# Swaps in a nanobody against a bacterial ClpS core domain protein

The target is a bacterial adaptor protein ClpS core domain-containing protein.

Target sequence: MLAQAAAPPPGQLAPEEVVDVGTGGGEGSKVFLFNCECHSFEEVISQLLKAVPGMIRPLAEKLAWRVHTQGLAEVFRGSASECDRVAKVLGETGLIVQVL

Starting nanobody, numbered sequentially along the chain: QVQLVESGGGSVQAGGSLRLSCAASGSTSSIFVMGWFRQAPGKEREGVAALTTISDSKYYADSVKGRFTVSLDNAKNTVYLQMNSLKPEDTALYYCAAITDDDNYGFRPEDVSYWGQGTQVTVSA

This is the structural model for those sequences.
Amino acid sequence: MLAQAAAPPPGQLAPEEVVDVGTGGGEGSKVFLFNCECHSFEEVISQLLKAVPGMIRPLAEKLAWRVHTQGLAEVFRGSASECDRVAKVLGETGLIVQVL
Amino acid sequence: QVQLVESGGGSVQAGGSLRLSCAASGSTSSIFVMGWFRQAPGKEREGVAALTTISDSKYYADSVKGRFTVSLDNAKNTVYLQMNSLKPEDTALYYCAAITDDDNYGFRPEDVSYWGQGTQVTVSA
Repeated sequence: MLAQAAAPPPGQLAPEEVVDVGTGGGEGSKVFLFNCECHSFEEVISQLLKAVPGMIRPLAEKLAWRVHTQGLAEVFRGSASECDRVAKVLGETGLIVQVL
Repeated sequence: QVQLVESGGGSVQAGGSLRLSCAASGSTSSIFVMGWFRQAPGKEREGVAALTTISDSKYYADSVKGRFTVSLDNAKNTVYLQMNSLKPEDTALYYCAAITDDDNYGFRPEDVSYWGQGTQVTVSA
């Protein structure tokens, strides 16, 4: 049987770059906010407004509702260091966040 | 594709009012945020007011709160900016903006998917 390993599609990261996920060089990191029964909508909105550059209340409301209805939402995209700063501020009140 | 056409700009004396309109056409169902930016001479383009099609709350820059009101007519796909108690500092080129990225989380020039051509507002002392 002649099985050829699939080549990555053009424009995708090479496998070794995937292994190097922690380099933090590009705009490839994302901050996700997860649902938590321990905070009100207003608390979530308030923290999004504080943490996320360029955030406005209508978008914070949309994202808070998405987290409530879908369990999670992406709330920021940027470099690893930017995402860490955003996640730290979101987490100050105990919101459940993850940088990916 | 989305096309945005502004109207309603002009000249008024300080304390006056103007109402800007921005009609959207094309793939308008893809729009999640509509709003207004402005750019005064020598300044960077700044967000003025915005709304989403799924929330009743609105965004206003601090400099315009209480004076400007943004609204949407869904049936006409038209966003309005009612500008009251105008000041000379409000003089700028006003741009309609639409954001079509459902994952969007910001209202900055780099977040905007489609721009209008701009309509001039001039407020004399």

All structures and binding changes here come from computer predictions, not laboratory measurements.

## S57L

What happens when leucine replaces S57 in the nanobody's CDR2?

The S57L candidate is expected to be a weaker binder. Serine hydrogen-bonds to target E61, whereas leucine, lacking a hydroxyl, only rests against target P58 and E61. Binder S55 also loses its bond to E61, and binder I54 leaves target K62. The starting design remains the parent sequence.

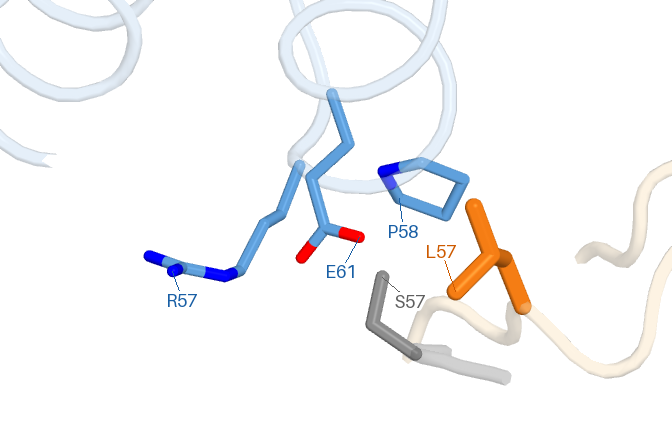
S57L beside target R57, P58 and E61, with the old side chain gray, the new one orange and target residues blue. Only one of the repeated predictions is pictured each time, with dashes for its possible hydrogen bonds; the discussion ignores those that don't recur across predictions.

## D102W/F107T

How does CDR3 respond to tryptophan at 102 and threonine at 107?

A much weaker binder is expected from D102W/F107T. In the parent sequence, D102 makes backbone hydrogen bonds with target K62 and R66, while F107 bonds backbone to backbone with target G54 and lies against I56. The candidate cannot be placed reliably, so its contacts do not reveal which swap is responsible.

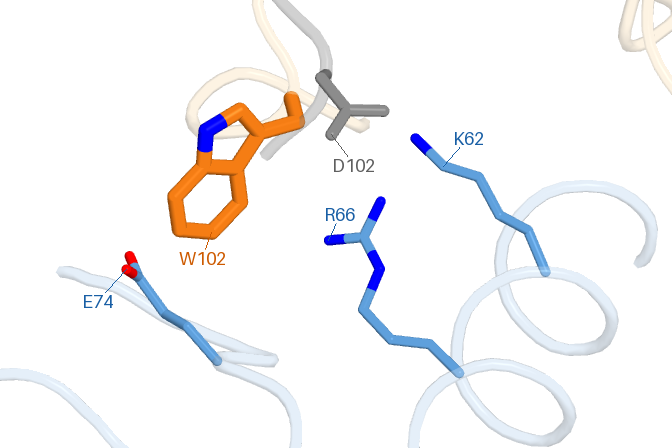
D102W overlaid on the parent pose, near target K62, R66 and E74.

## Y105Q

Does it matter if Y105 in CDR3 becomes glutamine?

With Y105Q, predicted binding is about unchanged. Tyrosine touches target V52, V75, F76 and R77 and hydrogen-bonds to the R77 backbone, while glutamine keeps only the V75 contact. The contacts do not explain why this costs so little. The parent sequence keeps its tyrosine.

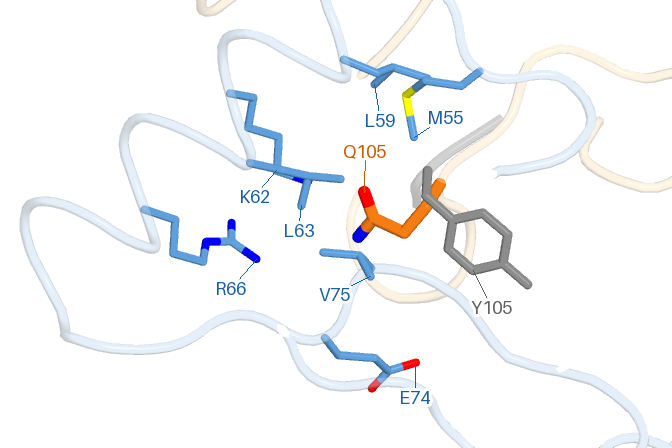
Y105Q among target M55, L59, K62, L63, R66, E74 and V75.

## I54E/S57D

What do acidic side chains at 54 and 57 do in CDR2?

I54E/S57D is expected to make a weaker binder. Isoleucine lies against target K62, but glutamate finds no lasting partner. Aspartate touches target R57 and E61, trading serine's hydrogen bond to E61 for a like charge close to it. Binder F32 gains contact with target L59. Repulsion plausibly contributes to the decline, though neither swap is tested alone.

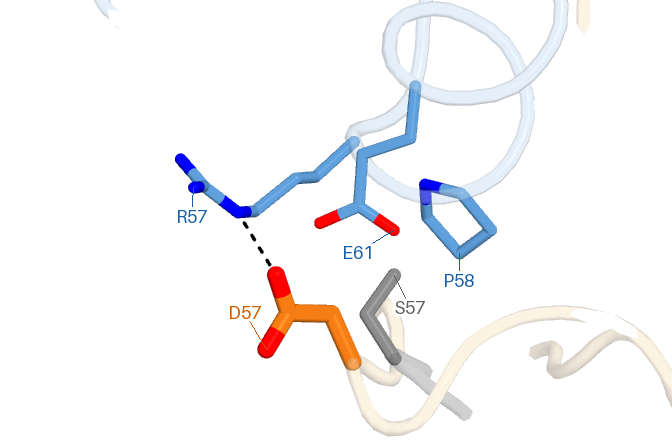
S57D beside target R57, P58 and E61.

## T52I/S55Y

How do isoleucine at 52 and tyrosine at 55 compare with these two small CDR2 residues?

The T52I/S55Y candidate is expected to bind more weakly. Isoleucine keeps threonine's contact with target P58 and adds L59, while tyrosine exchanges serine's hydrogen bond to target E61 for contact with K62. Binder F32 takes over from I54 against target K62, and binder S57 gains target P58. The added packing may not repay what is lost.

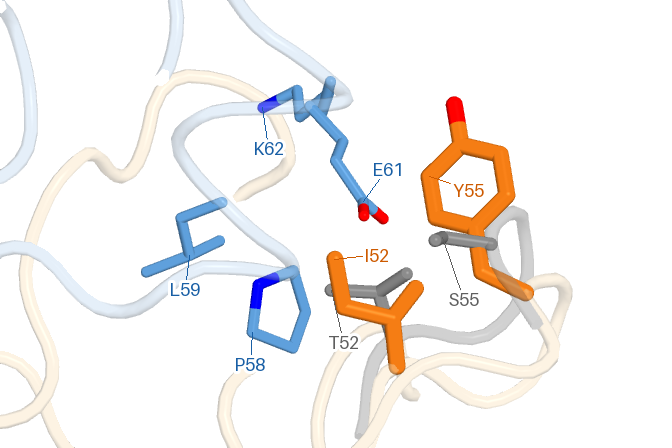
T52I/S55Y with target P58, L59, E61 and K62.

## Y105L

What if CDR3 position 105 takes leucine?

Y105L is expected to give a stronger binder, and it enters the parent sequence. Leucine gives up tyrosine's contact with target V52 and its bond to the R77 backbone, but still touches V75, F76 and R77 and adds L63 and E74. A branched aliphatic side chain may fit this largely nonpolar patch better than tyrosine or glutamine.

Elsewhere, binder F32 gains target L59 and K62, and binder S55 gains target P58. Target R66 loses both its hydrogen bond with binder D102 and its salt bridge with binder D103, suggesting that neither is essential.

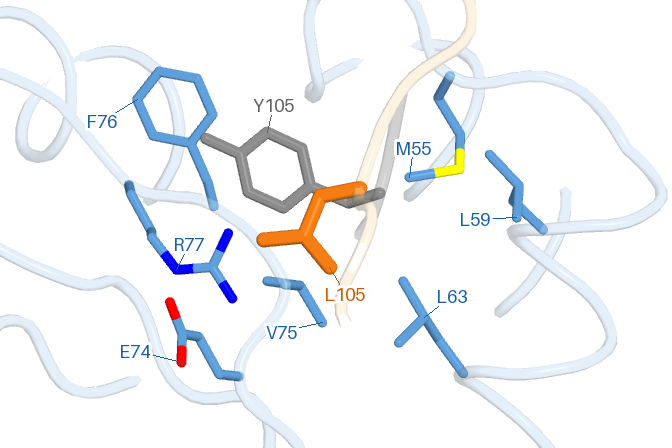
Y105L among target M55, L59, L63, E74, V75, F76 and R77.

## A50G

What follows from removing the methyl group of A50 in CDR2?

A50G is expected to be a much weaker binder than the new parent sequence. Alanine only grazes target I56, yet the glycine candidate has no dependable placement. So faint a contact does not explain the loss, though glycine's flexibility might unsettle the base of the loop.

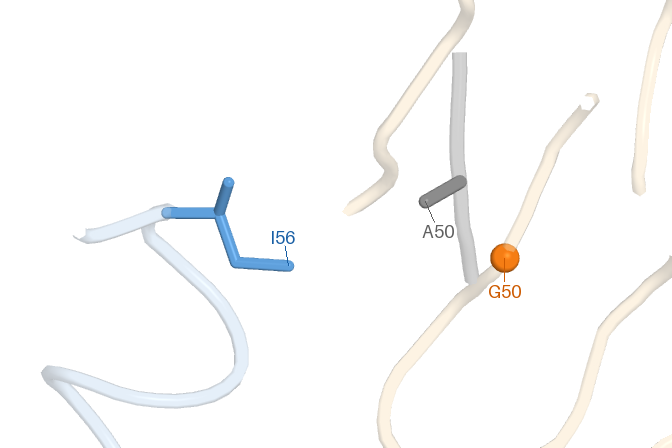
A50G near target I56.

## Y59F/G106N

How does phenylalanine at CDR2 position 59 fare alongside asparagine at CDR3 position 106?

Y59F/G106N is predicted to bind far more weakly. In the parent sequence, Y59 rests on target I56, and G106 just brushes target G54 and L59. The candidate's position on the target is uncertain. Asparagine might crowd a tight spot, but the missing tyrosine hydroxyl could also matter.

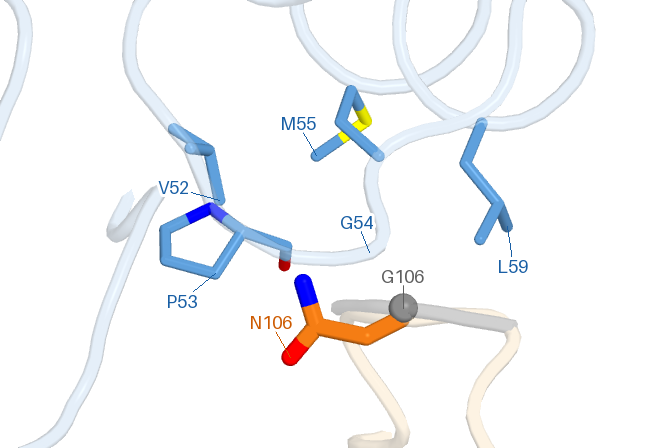
G106N overlaid on the parent pose, near target V52, P53, G54, M55 and L59.

## F32G/R108L

What comes of glycine at CDR1 position 32 and leucine at CDR3 position 108?

F32G/R108L is expected to bind about as well as the parent sequence and is not carried forward. Glycine loses phenylalanine's contacts with target L59 and K62, while leucine meets target G54 as arginine does. Unless the swaps offset each other, neither the ring nor the positive charge seems necessary.

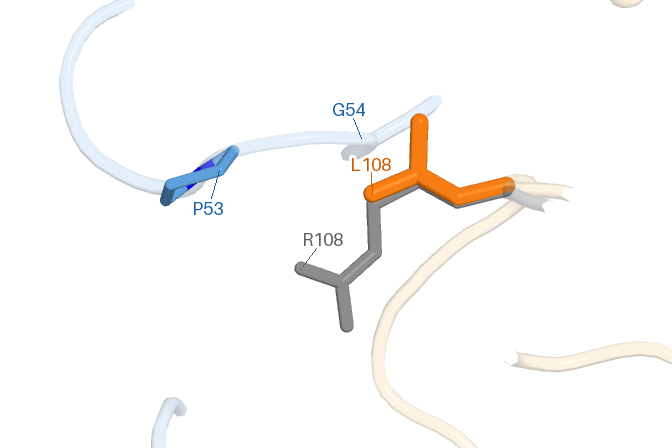
R108L beside target P53 and G54.

## Y59A

What happens when Y59 in CDR2 is shortened to alanine?

The expectation for Y59A is a much weaker binder. Alanine still touches target I56, but binder S55 loses its contact with target P58 and its hydrogen bond to E61. The tyrosine may help position the rest of CDR2 in a way that a methyl group cannot.

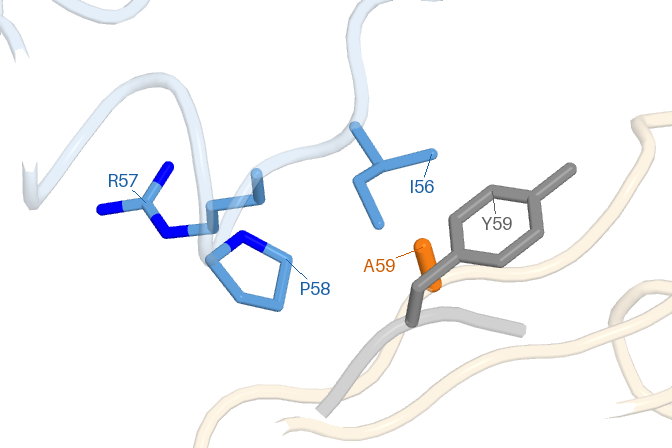
Y59A with target I56, R57 and P58.

## I54Y/S55N

How does CDR2 do with tyrosine at 54 and asparagine at 55?

I54Y/S55N is expected to be a much stronger binder, and both swaps join Y105L in the parent sequence. Where isoleucine touches only target K62, tyrosine spans P58, L59 and K62. Asparagine keeps serine's contact with target P58 but hydrogen-bonds to its backbone instead of to E61.

Binder S57 also gains target P58, while binder F32 leaves target L59 and K62. A broad ring covering the helix and an amide gripping its backbone plausibly work together, but neither swap can be credited alone.

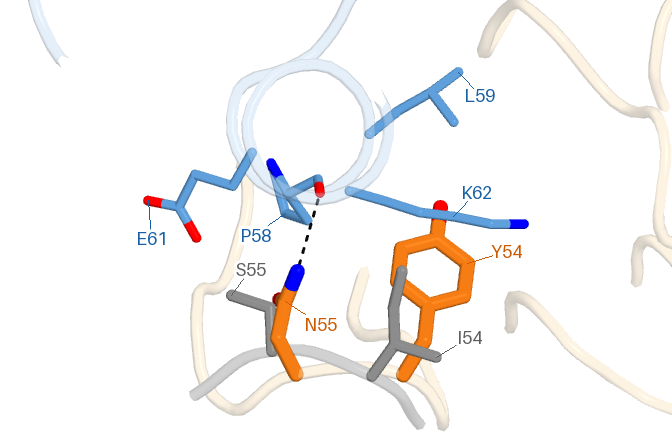
I54Y/S55N against target P58, L59, E61 and K62.

## Y54K/R108E

What results from lysine at CDR2 position 54 and glutamate at CDR3 position 108?

Y54K/R108E is expected to yield a far weaker binder. It removes the ring covering target P58, L59 and K62 and reverses the charge beside target G54, and no reliable complex emerges. Lysine might be repelled by K62, although the glutamate could be just as responsible.

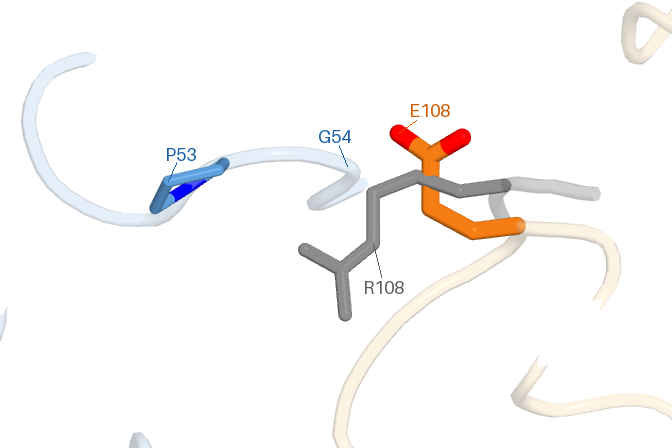
R108E beside target P53 and G54.

## N55W/D103N

What if CDR2 position 55 becomes tryptophan and CDR3 position 103 becomes asparagine?

Predicted binding is much weaker for N55W/D103N. Tryptophan gives up the bond to the target P58 backbone, instead bonding to E61 and touching E61 and K62. N103 hydrogen-bonds to target R77, where D103 makes a backbone bond. The nanobody shifts, its Y54 losing target L59 and K62 as its F32 gains K62. The bulky indole may be displacing its neighbor, though the swaps are not separated.

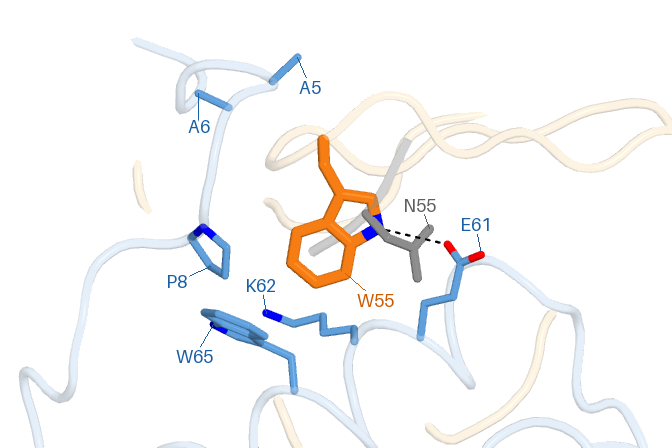
N55W with the old binder overlaid on the new pose, near target A5, A6, P8, E61, K62 and W65.

## S57Q

How does glutamine compare with serine at CDR2 position 57?

S57Q is expected to be a much weaker binder. Serine touches target P58 and hydrogen-bonds to E61, while the candidate finds no convincing placement. Glutamine can form hydrogen bonds too, so polarity alone seems insufficient. Together with the leucine and aspartate candidates, this suggests a preference for a small hydroxyl side chain.

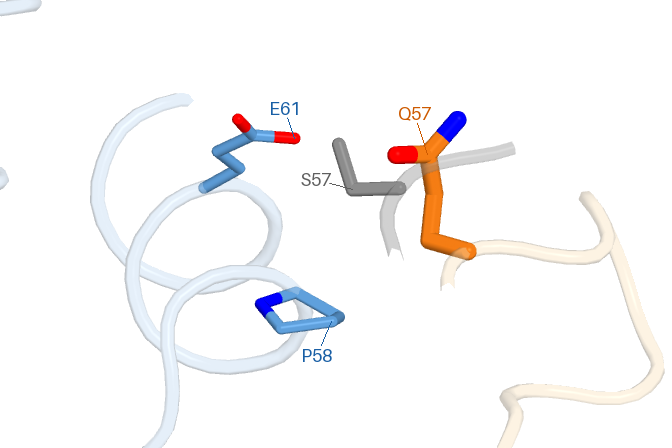
S57Q beside target P58 and E61.

## G106L

What does leucine do in place of G106 in CDR3?

A far weaker binder is expected with G106L. Glycine makes only glancing contact with target G54 and L59, and the candidate's binding mode is unresolved. There may be no room for a side chain, or the loop may need glycine's backbone angles. Either reading fits the earlier candidate containing G106N.

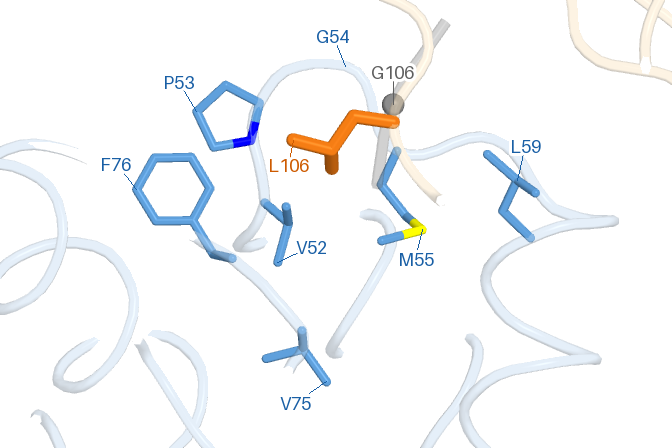
G106L among target V52, P53, G54, M55, L59, V75 and F76.

## Y59Q/L105E

How do glutamine at CDR2 position 59 and glutamate at CDR3 position 105 affect binding?

Y59Q/L105E is expected to bind much more weakly. In the parent sequence, Y59 lies on target I56 and P58, and L105 meets target L63 and the strand from E74 to R77. The candidate has no trustworthy pose. Both swaps bring polar groups to largely nonpolar surfaces, and burying glutamate's charge could be costly.

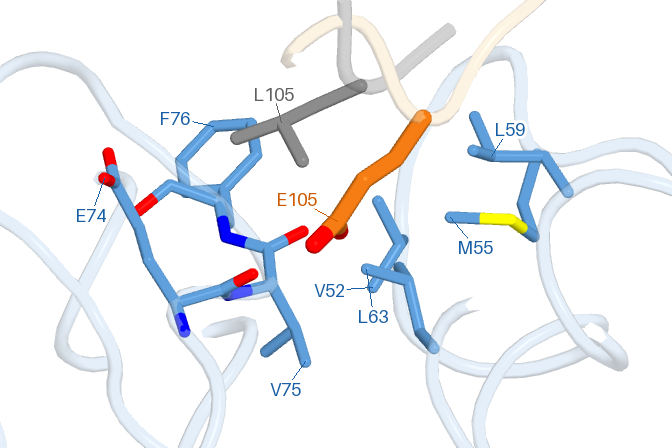
L105E overlaid on the parent pose, near target V52, M55, L59, L63, E74, V75 and F76.

## N55H/Y59F

What changes with histidine at 55 and phenylalanine at 59, both in CDR2?

The N55H/Y59F candidate is expected to be a weaker binder. Histidine still touches target P58 but hydrogen-bonds to E61 instead of the P58 backbone. Phenylalanine keeps target I56 and loses P58, and binder Y54 loses target L59. Either swap could account for this looser hold on the helix.

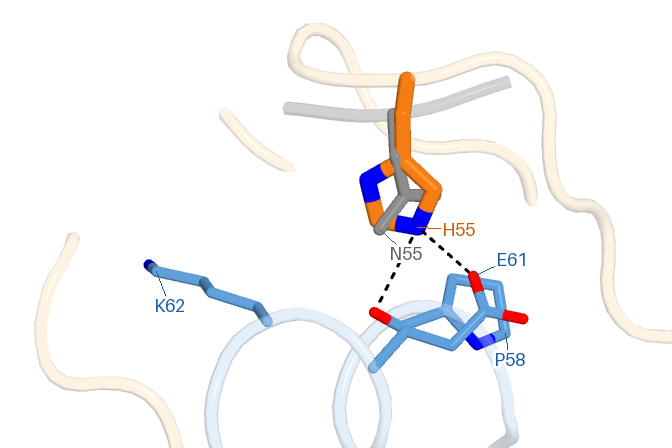
N55H with target P58, E61 and K62.

## S57Q/F107R

What happens when glutamine at CDR2 position 57 is paired with arginine at CDR3 position 107?

S57Q/F107R is expected to make a much weaker binder. The swaps alter the serine bonded to target E61 and the phenylalanine resting on target I56, whose backbone bonds to target G54. No clear placement results. Since S57Q alone already causes a large predicted loss, the pair says little about arginine.

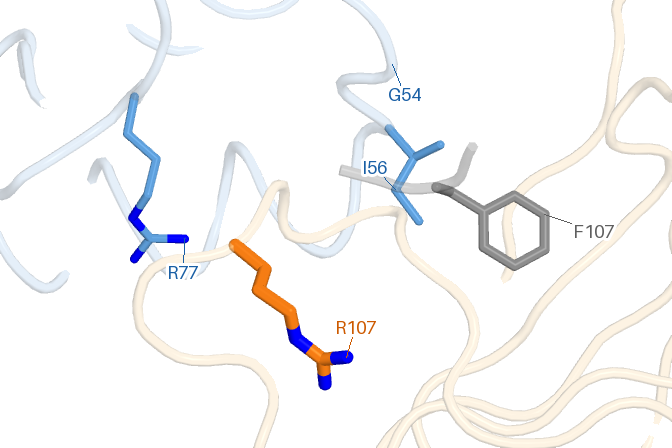
F107R overlaid on the parent pose, near target G54, I56 and R77.

## N55R/R108D

How does arginine at CDR2 position 55 fare with aspartate at CDR3 position 108?

For N55R/R108D, a much weaker binder is expected. In the parent sequence, N55 bonds to the target P58 backbone and R108 touches target G54, but the candidate's contacts are too uncertain to read. Arginine may be too long or too positive near target K62, and the acid at 108 may also contribute.

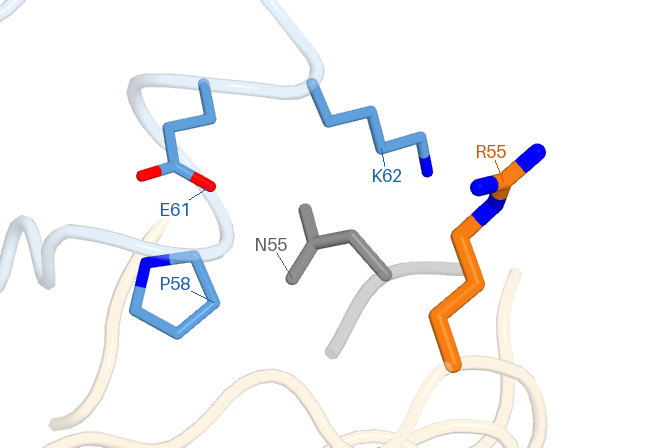
N55R overlaid on the parent pose, near target P58, E61 and K62.

## I54Y/S55N/Y105L

The best design overall carries I54Y/S55N/Y105L. It is expected to be a much stronger binder than the starting nanobody, and its interface is predicted with confidence.

Its sequence is: QVQLVESGGGSVQAGGSLRLSCAASGSTSSIFVMGWFRQAPGKEREGVAALTTYNDSKYYADSVKGRFTVSLDNAKNTVYLQMNSLKPEDTALYYCAAITDDDNLGFRPEDVSYWGQGTQVTVSA

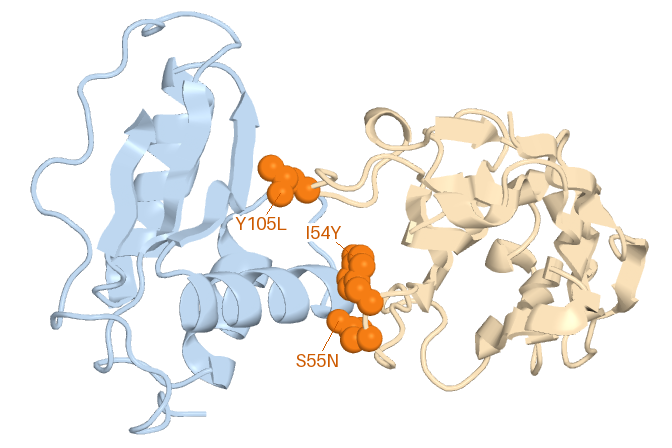
The whole complex, with the target pale blue, the binder pale orange and the I54Y/S55N/Y105L side chains as orange spheres.

The predictions favor a binder whose CDR2 closes around target P58 and its helix. The preferred arrangement pairs an aromatic ring at binder position 54, covering target P58, L59 and K62, with a compact amide at 55 bonded to the P58 backbone. It keeps a small hydroxyl at 57 for target E61, tyrosine at 59 over target I56 and P58, and threonine at 52 against P58.

In CDR3, the predictions favor leucine at 105, against target L63 and the E74 to R77 strand, followed by glycine at 106. Binder F107 rests on target I56, and binder positions 102, 103 and 107 make backbone hydrogen bonds with target K62, R77 and G54, respectively, though their side-chain needs are not tested singly. Binder F32 and the salt bridge to target R66 appear dispensable.

The clearest things to avoid in the binder are larger side chains at 57 or 106, glycine at 50 and alanine at 59. Bulky residues at 55, charges at 54, and acids at 105 or 108 also accompany weaker predicted binding, but that evidence comes only from paired swaps.